The target was the sulfur carrier protein ThiS from Flavobacteriaceae.

Target sequence: MIKIQVNDSFLEIRENTNIIQVLEQLKSPIDGVAIAINNTIIPRNLWDKMKFTNNDNVLIIQATQGG

Starting antibody Fv, with heavy (HC) and light (LC) chains each numbered sequentially: VH: EVQLVESGGGLVQPGGSLRLSCAASGFLFNFYDMNWVRQAPGKGLEWVGEIKPKVDGSTTHYAESVKGRFTISRDDSKNSLYLQMNSLKTEDTAVYYCARAPKKNVAPDIRIRIEMPWGQGTTVTVSS VL: DIVMTQTPLSLSVTPGQPASISCKSSQSLLNSYGYTYLNWVLQKPGQSPQRLIYEVSYRSSGVPDRFSGSGSGTDFTLKISRVEAEDVGVYYCMQSLRLLTFGQGTKLEIK

This is the structural model for those sequences.
Amino acid sequence: MIKIQVNDSFLEIRENTNIIQVLEQLKSPIDGVAIAINNTIIPRNLWDKMKFTNNDNVLIIQATQGG
Amino acid sequence: EVQLVESGGGLVQPGGSLRLSCAASGFLFNFYDMNWVRQAPGKGLEWVGEIKPKVDGSTTHYAESVKGRFTISRDDSKNSLYLQMNSLKTEDTAVYYCARAPKKNVAPDIRIRIEMPWGQGTTVTVSS
Amino acid sequence: DIVMTQTPLSLSVTPGQPASISCKSSQSLLNSYGYTYLNWVLQKPGQSPQRLIYEVSYRSSGVPDRFSGSGSGTDFTLKISRVEAEDVGVYYCMQSLRLLTFGQGTKLEIK
């Protein structure tokens, strides 16, 4: 199990968990969002391939979200 | 900083109506179930109802004591939660809090740890 | 609805002494993935409620380690190892497995 931060939440996840699985658990829309890991934008075509590292700082950025 | 701010409380007569608002900031409001919880003077906390995010159909649930009289809605574009209270009774007198619902861990290998912020409350007094 | 029952409903404690609050649920708070949805909430005098403990034993941010939670299934306990004056208030257990329900509250006072 590794620990990551996603916006204001902390997740404990299996090392092979991908970005799509994290978004589903957080009830995030898949469309209209961008994902940054440690300040690096991750292209959507890599969301099912890239794996997290312990203590990653993940930001979900929503272009049309009010507030 | 995560914040929830209730407004719209006041004095109303029995049978009257009132609409409460809760302004949210500092988090992705559209990701979360939101709750209304109330506290009558000198009493404990009582859950009033919830509304789920759009991805879950914006479904609402209510305590039996308010069902049919209260309606919860949300406007994700304004980061706002609402409580429409109709046919008010004296027993509805309370401080009303909005709160972000706890996340439920529904996957075996993903645990979510997130704070459960509450607003400061807004007071509703139902009196002749 | 899941009924939450707290004991005692009132507690008067000498500063520095331990305190213990019991909470029982009318049904198990364990889900099919092994998570238990029992929370402890504190409302200090004149303040909004704040969550102290989630998932039985995990402290919320900023909560001192003199607070500890334990239990399983339907029986849960909140312990304060050494009560301080700032700990006064009303403590609620709250389940979040289904639609939220609260215990009656336990008022903690310093004697």

None of these binders was made or assayed, and every structure and outcome is a prediction.

Round 1 made the edit HC A107→S in CDR-H3, and its predicted consequence for complex formation was a large gain. Alanine and serine both only grazed target Q25, and a salt bridge from HC D33 to target K27 was lost, so the contacts did not explain the result. The variant became the running best.

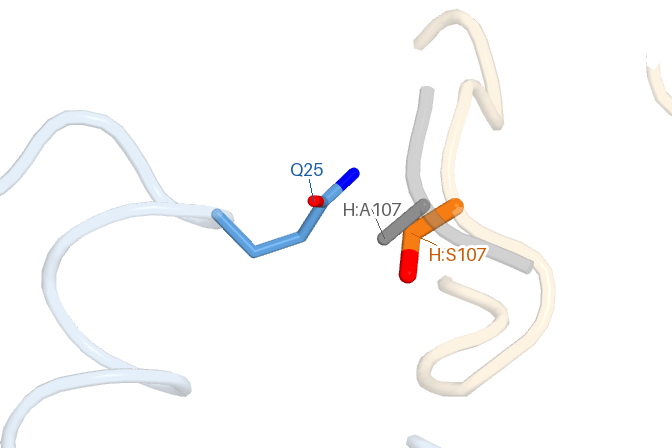
HC A107→S beside target Q25, with the old side chain in gray, the new one in orange and target residues in blue. Dashes in these pictures mark polar contacts in a single prediction; the text follows the consensus of the predictions, so the two can differ.

Round 2 combined HC D56→E in CDR-H2 with HC R113→H in CDR-H3, and the model suggested much higher affinity than before. Either acid at HC 56 formed a salt bridge with target K27. Histidine kept the backbone hydrogen bond to target F10, replaced arginine's salt bridge to target E12 with a hydrogen bond, and packed against both residues. HC D33 regained its bridge to target K27, although HC K52 now sat near that like charge. This round alone could not divide the credit, and both edits were carried forward.

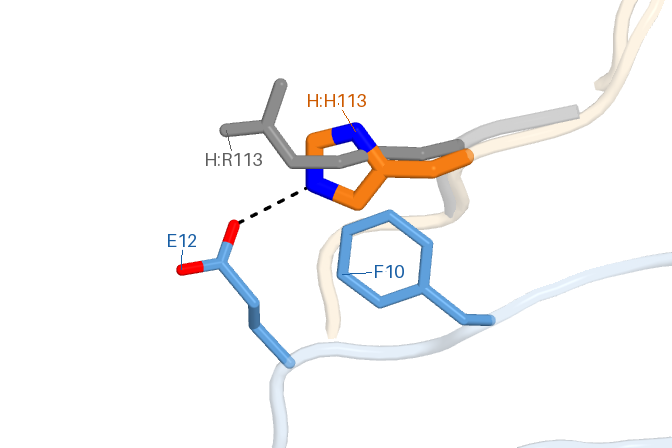
HC R113→H with target F10 and E12.

In round 3, HC L28→W in CDR-H1 was a large loss for predicted binding. Leucine had rested against target I60 and Q62, whereas tryptophan kept only I60. HC D33 and V55 also lost contact with target K27, and HC I110 with target Q21, suggesting that the bulky ring shifted the wider interface. Leucine stayed.

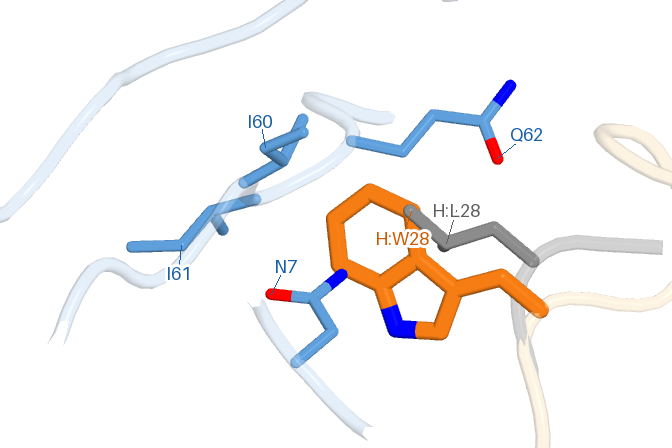
HC L28→W among target N7, I60, I61 and Q62.

For round 4's binder, carrying HC H113→N, modelled association was strongly disfavored relative to the running best. Asparagine preserved the contacts with target F10 but neither packed against target E12 nor hydrogen-bonded to it. HC I112 also lost target L26, while HC K104 gained a backbone hydrogen bond to target Q25. The smaller amide probably could not span F10 and E12 as the ring had, and histidine was retained.

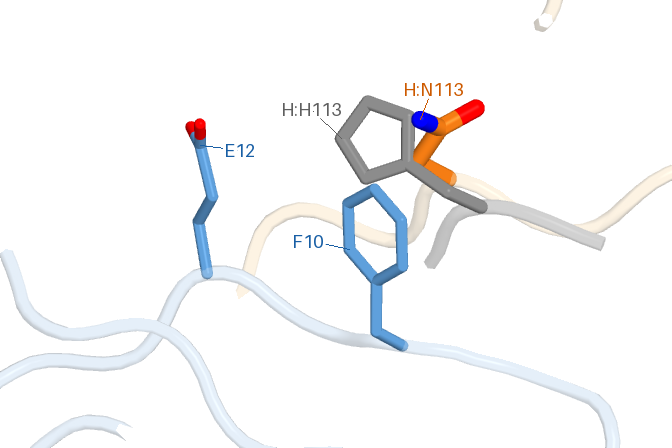
HC H113→N with target F10 and E12.

Round 5 tried HC I112→F in CDR-H3, with a computed loss for complex formation. Both side chains lay against target L11, Q25 and L26. Nearby, HC I110 exchanged target Q21 for V22, so the aromatic ring may have displaced its neighbors, though the contacts gave no clear cause. The edit was dropped.

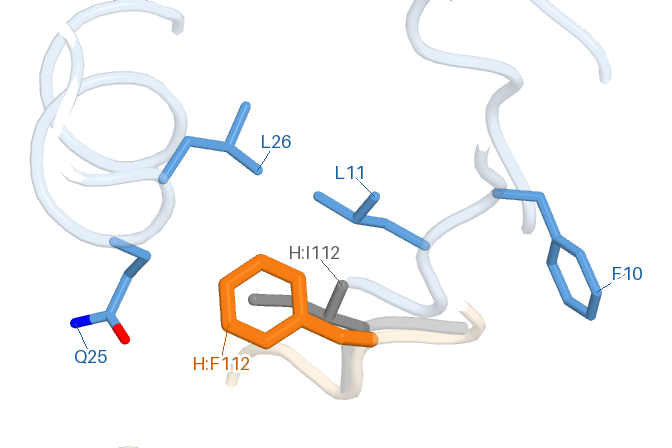
HC I112→F among target F10, L11, Q25 and L26.

In round 6, the model suggested that HC V106→I in CDR-H3 left affinity about where it was. Valine had only brushed target Q25, while isoleucine packed against it and added a backbone hydrogen bond. These extra contacts brought no evident benefit, and valine stayed.

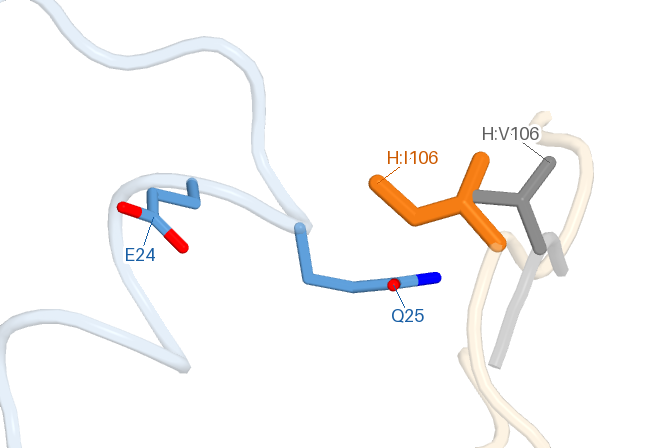
HC V106→I beside target E24 and Q25.

Round 7 paired HC Y32→F in CDR-H1 with HC V106→P, which amounted to a loss for predicted binding. Removing the tyrosine hydroxyl ended a faint contact with target D8. Proline lay against target Q25, but HC D109 lost its backbone hydrogen bond with target R14, and HC I110 lost target L11 and T17. Proline's restricted backbone may have reshaped the loop. Neither edit was kept.

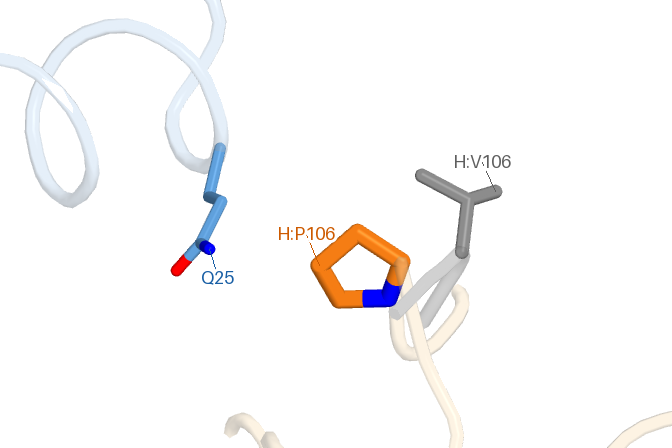
HC V106→P beside target Q25.

With HC Y32→V and the CDR-H3 edit HC I114→K in round 8, computed association was disfavored relative to the running best. Valine made no lasting target contact. Isoleucine had packed against target D8 and S9, which lysine hardly reached, so a positive charge placed near an acid did not guarantee a salt bridge. Either edit could have been responsible, and both were discarded.

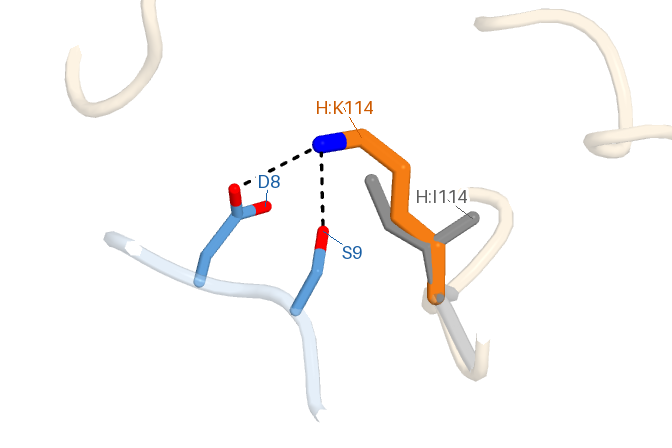
HC I114→K with target D8 and S9.

Round 9 introduced HC R111→I in CDR-H3, and the predicted consequence was a gain in binding. Arginine's packing and salt bridge with target E12 disappeared, but the backbone hydrogen bond survived, and isoleucine settled against target M1. Elsewhere, framework residue HC V2 met target D8, and HC K103 hydrogen-bonded to the backbone of target Q25. A β-branched, nonpolar residue plausibly suited both the pairing with the target's strand and the nearby methionine. This became the running best.

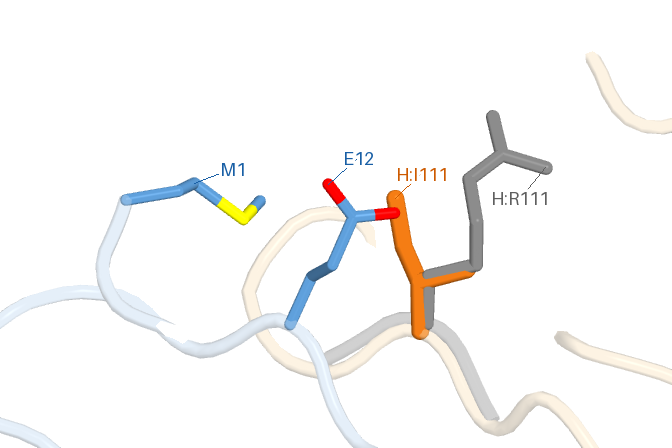
HC R111→I with target M1 and E12.

In round 10, the model suggested that HC I110→L in CDR-H3 lowered affinity. Isoleucine had touched target L11, I13, T17, Q21, V22 and Q25, spanning strand and helix. Leucine lost T17 and Q21, and the new contacts of HC V2 and K103 vanished too. Since the two side chains are isomers, shape was the likely cause. Isoleucine stayed.

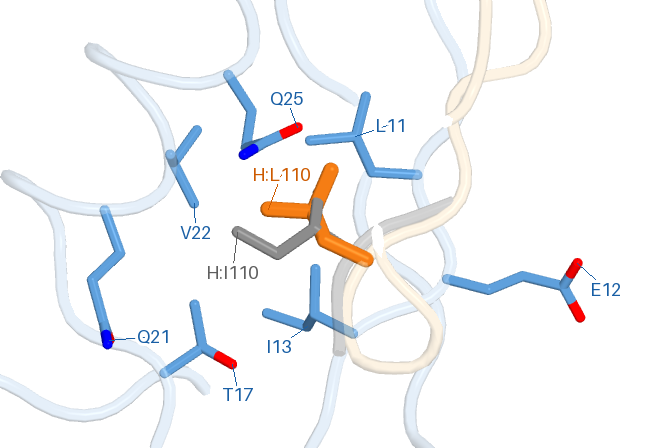
HC I110→L among target L11, I13, T17, Q21, V22 and Q25.

Round 11 joined HC N30→E in CDR-H1 to HC I112→L, a large loss for expected binding. Asparagine had hydrogen-bonded to target Q62, and isoleucine had packed against target L11, Q25 and L26. The variant could not be placed reliably on the target, so neither its contacts nor each edit's share could be read. Both edits were dropped.

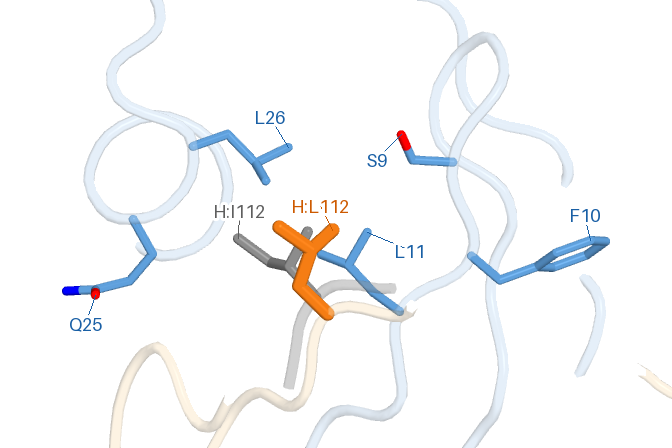
HC I112→L with target S9, F10, L11, Q25 and L26.

For the binder carrying HC E56→D in round 12, predicted association was on par with the running best. Aspartate kept the salt bridge to target K27 without glutamate's packing against it. Because this reversed one of round 2's edits at no evident cost, HC R113→H probably accounted for that earlier gain. Glutamate remained.

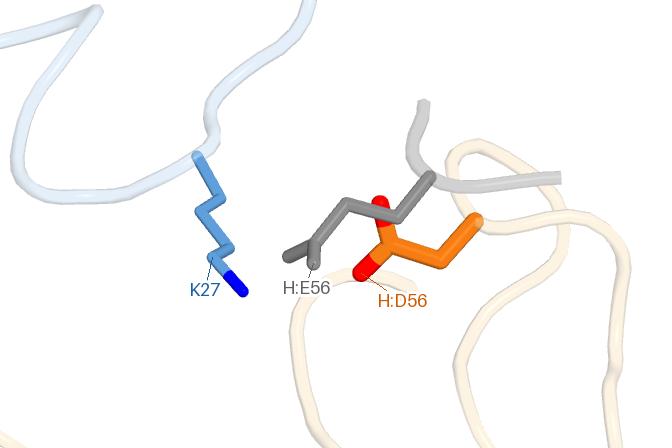
HC E56→D beside target K27.

Round 13 made two CDR-H3 edits, HC K103→E and HC D109→I, and the computed consequence for complex formation was a large loss. Lysine had bonded to the backbone of target Q25 while lying near the like charge of target K27. Aspartate had held target R14 through packing, a salt bridge and a backbone hydrogen bond. No dependable pose emerged, so removal of that salt bridge was only one possible cause. Neither edit was kept.

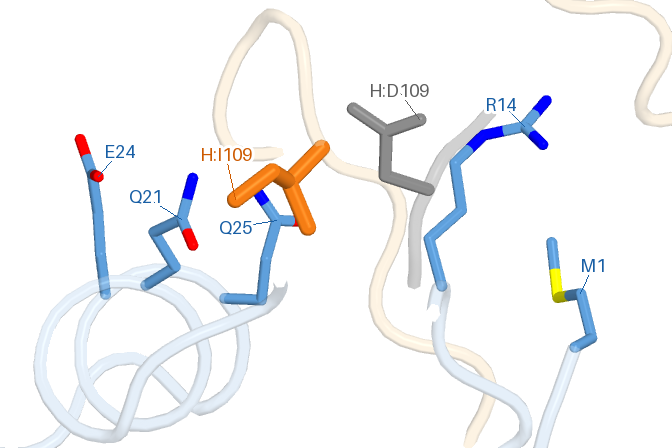
HC D109→I, laid onto the earlier design's pose, with target M1, R14, Q21, E24 and Q25.

In round 14, the model suggested that HC N30→L left affinity essentially unchanged. Leucine traded the hydrogen bond to target Q62 for packing against target P29 and Q62, while HC K103 lost its bond to target Q25. Nonpolar contact may have offset the polar losses. Asparagine stayed.

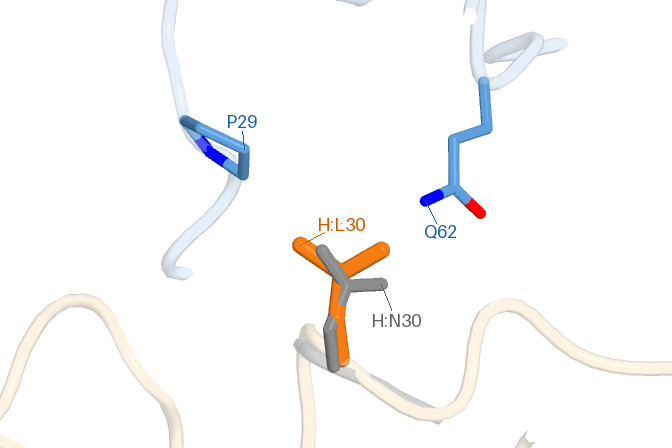
HC N30→L with target P29 and Q62.

Round 15 took HC Y32→F alone, a non-event for predicted binding. The marginal contact with target D8 disappeared again, so the hydroxyl seemed dispensable. That pointed to HC V106→P as the likelier problem in round 7, although the running best had changed in between. Tyrosine was retained.

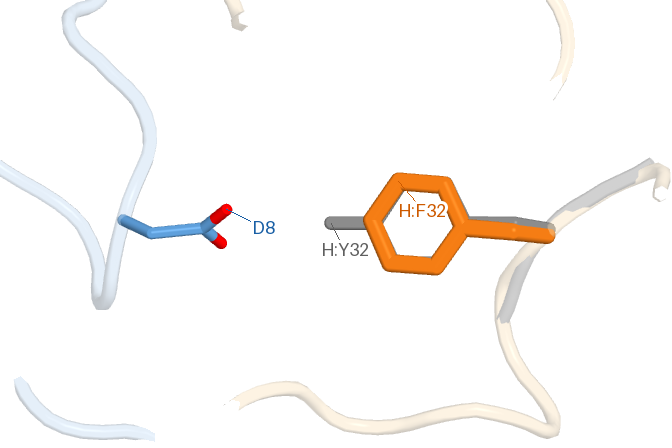
HC Y32→F beside target D8.

With HC S107→T and HC I110→L in round 16, modelled association was strongly disfavored relative to the running best. Threonine, like serine, only skimmed target Q25. Leucine again lost target T17 and Q21, and HC K103 lost its bond to target Q25. The setback exceeded that of leucine alone, hinting at a cost from threonine that its contacts did not explain. Both edits were discarded.

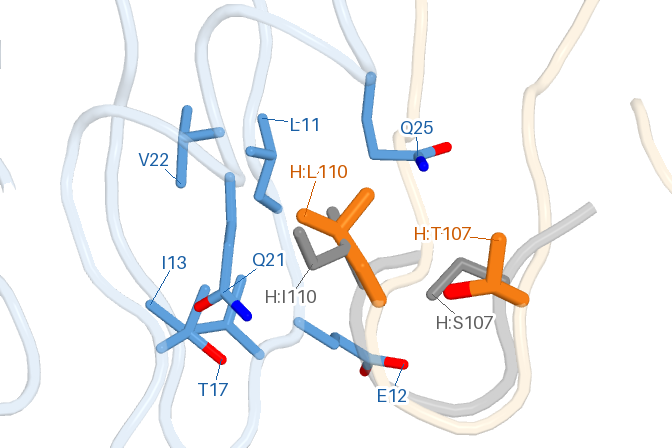
HC I110→L and HC S107→T with target L11, I13, T17, Q21, V22 and Q25.

Round 17 combined HC L28→F with HC V55→D in CDR-H2, and the predicted effect on complex formation was a loss. Phenylalanine kept target I60 and Q62 and added I61. Aspartate gave up valine's packing against target K27 and P29 without forming a salt bridge, and HC D33 lost its own bridge to K27. Disruption around that lysine was a plausible cause, but neither edit was tried alone, and neither was kept.

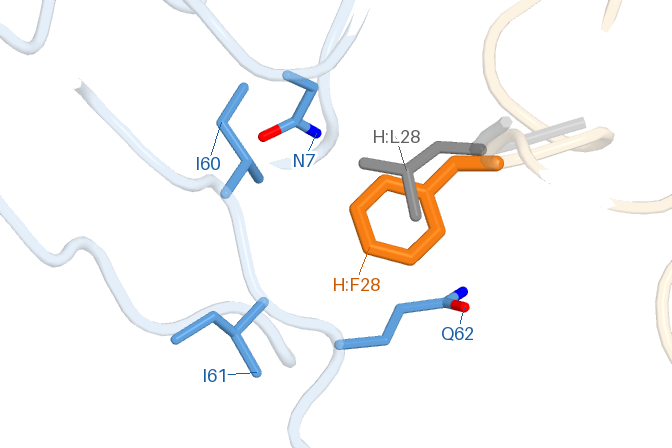
HC L28→F among target N7, I60, I61 and Q62.

The best design overall was the one from round 9, predicted to bind far better than the start. It carried HC D56→E, A107→S, R111→I and R113→H, with the LC unchanged, and its interface was modelled with confidence.

Final sequence: VH: EVQLVESGGGLVQPGGSLRLSCAASGFLFNFYDMNWVRQAPGKGLEWVGEIKPKVEGSTTHYAESVKGRFTISRDDSKNSLYLQMNSLKTEDTAVYYCARAPKKNVSPDIIIHIEMPWGQGTTVTVSS VL: DIVMTQTPLSLSVTPGQPASISCKSSQSLLNSYGYTYLNWVLQKPGQSPQRLIYEVSYRSSGVPDRFSGSGSGTDFTLKISRVEAEDVGVYYCMQSLRLLTFGQGTKLEIK

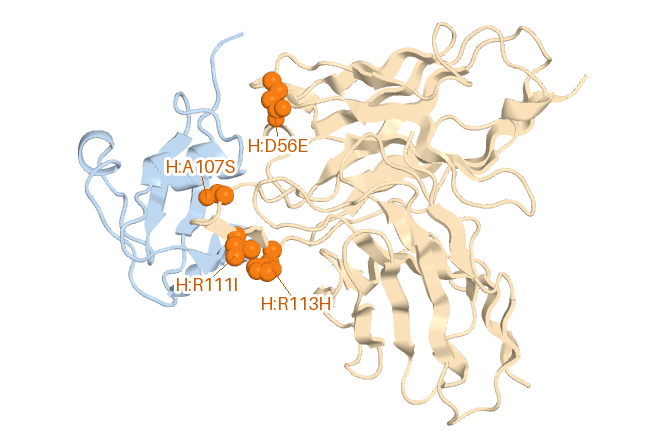
The whole final complex, with the target in pale blue, the binder in pale orange and the side chains that differ from the start as orange spheres.

The predictions favored an interface carried by the HC, with CDR-H3 positions 109, 111 and 113 pairing backbone to backbone with target R14, E12 and F10. Along that stretch they preferred isoleucine to leucine at HC 110, to arginine at HC 111 and to phenylalanine at HC 112, and histidine to arginine or asparagine at HC 113. Serine was favored at HC 107 for no visible reason. HC D109 against target R14 and HC I114 against target D8 and S9 also looked worth preserving, though each was edited only alongside another position.

Around this core, the favored design placed nonpolar HC L28 and F31 against target I60, paired HC R100 with target D8, and met target K27 with HC D33, HC V55 and either acid at HC 56. Leucine at HC 30, phenylalanine at HC 32 and isoleucine at HC 106 were tolerated. The predictions argued against tryptophan at HC 28 and, less certainly, against proline at HC 106 or charges in place of the nonpolar side chains at HC 55 and 114. Overall, they favored a close fit along the target's strand over added bulk or charge.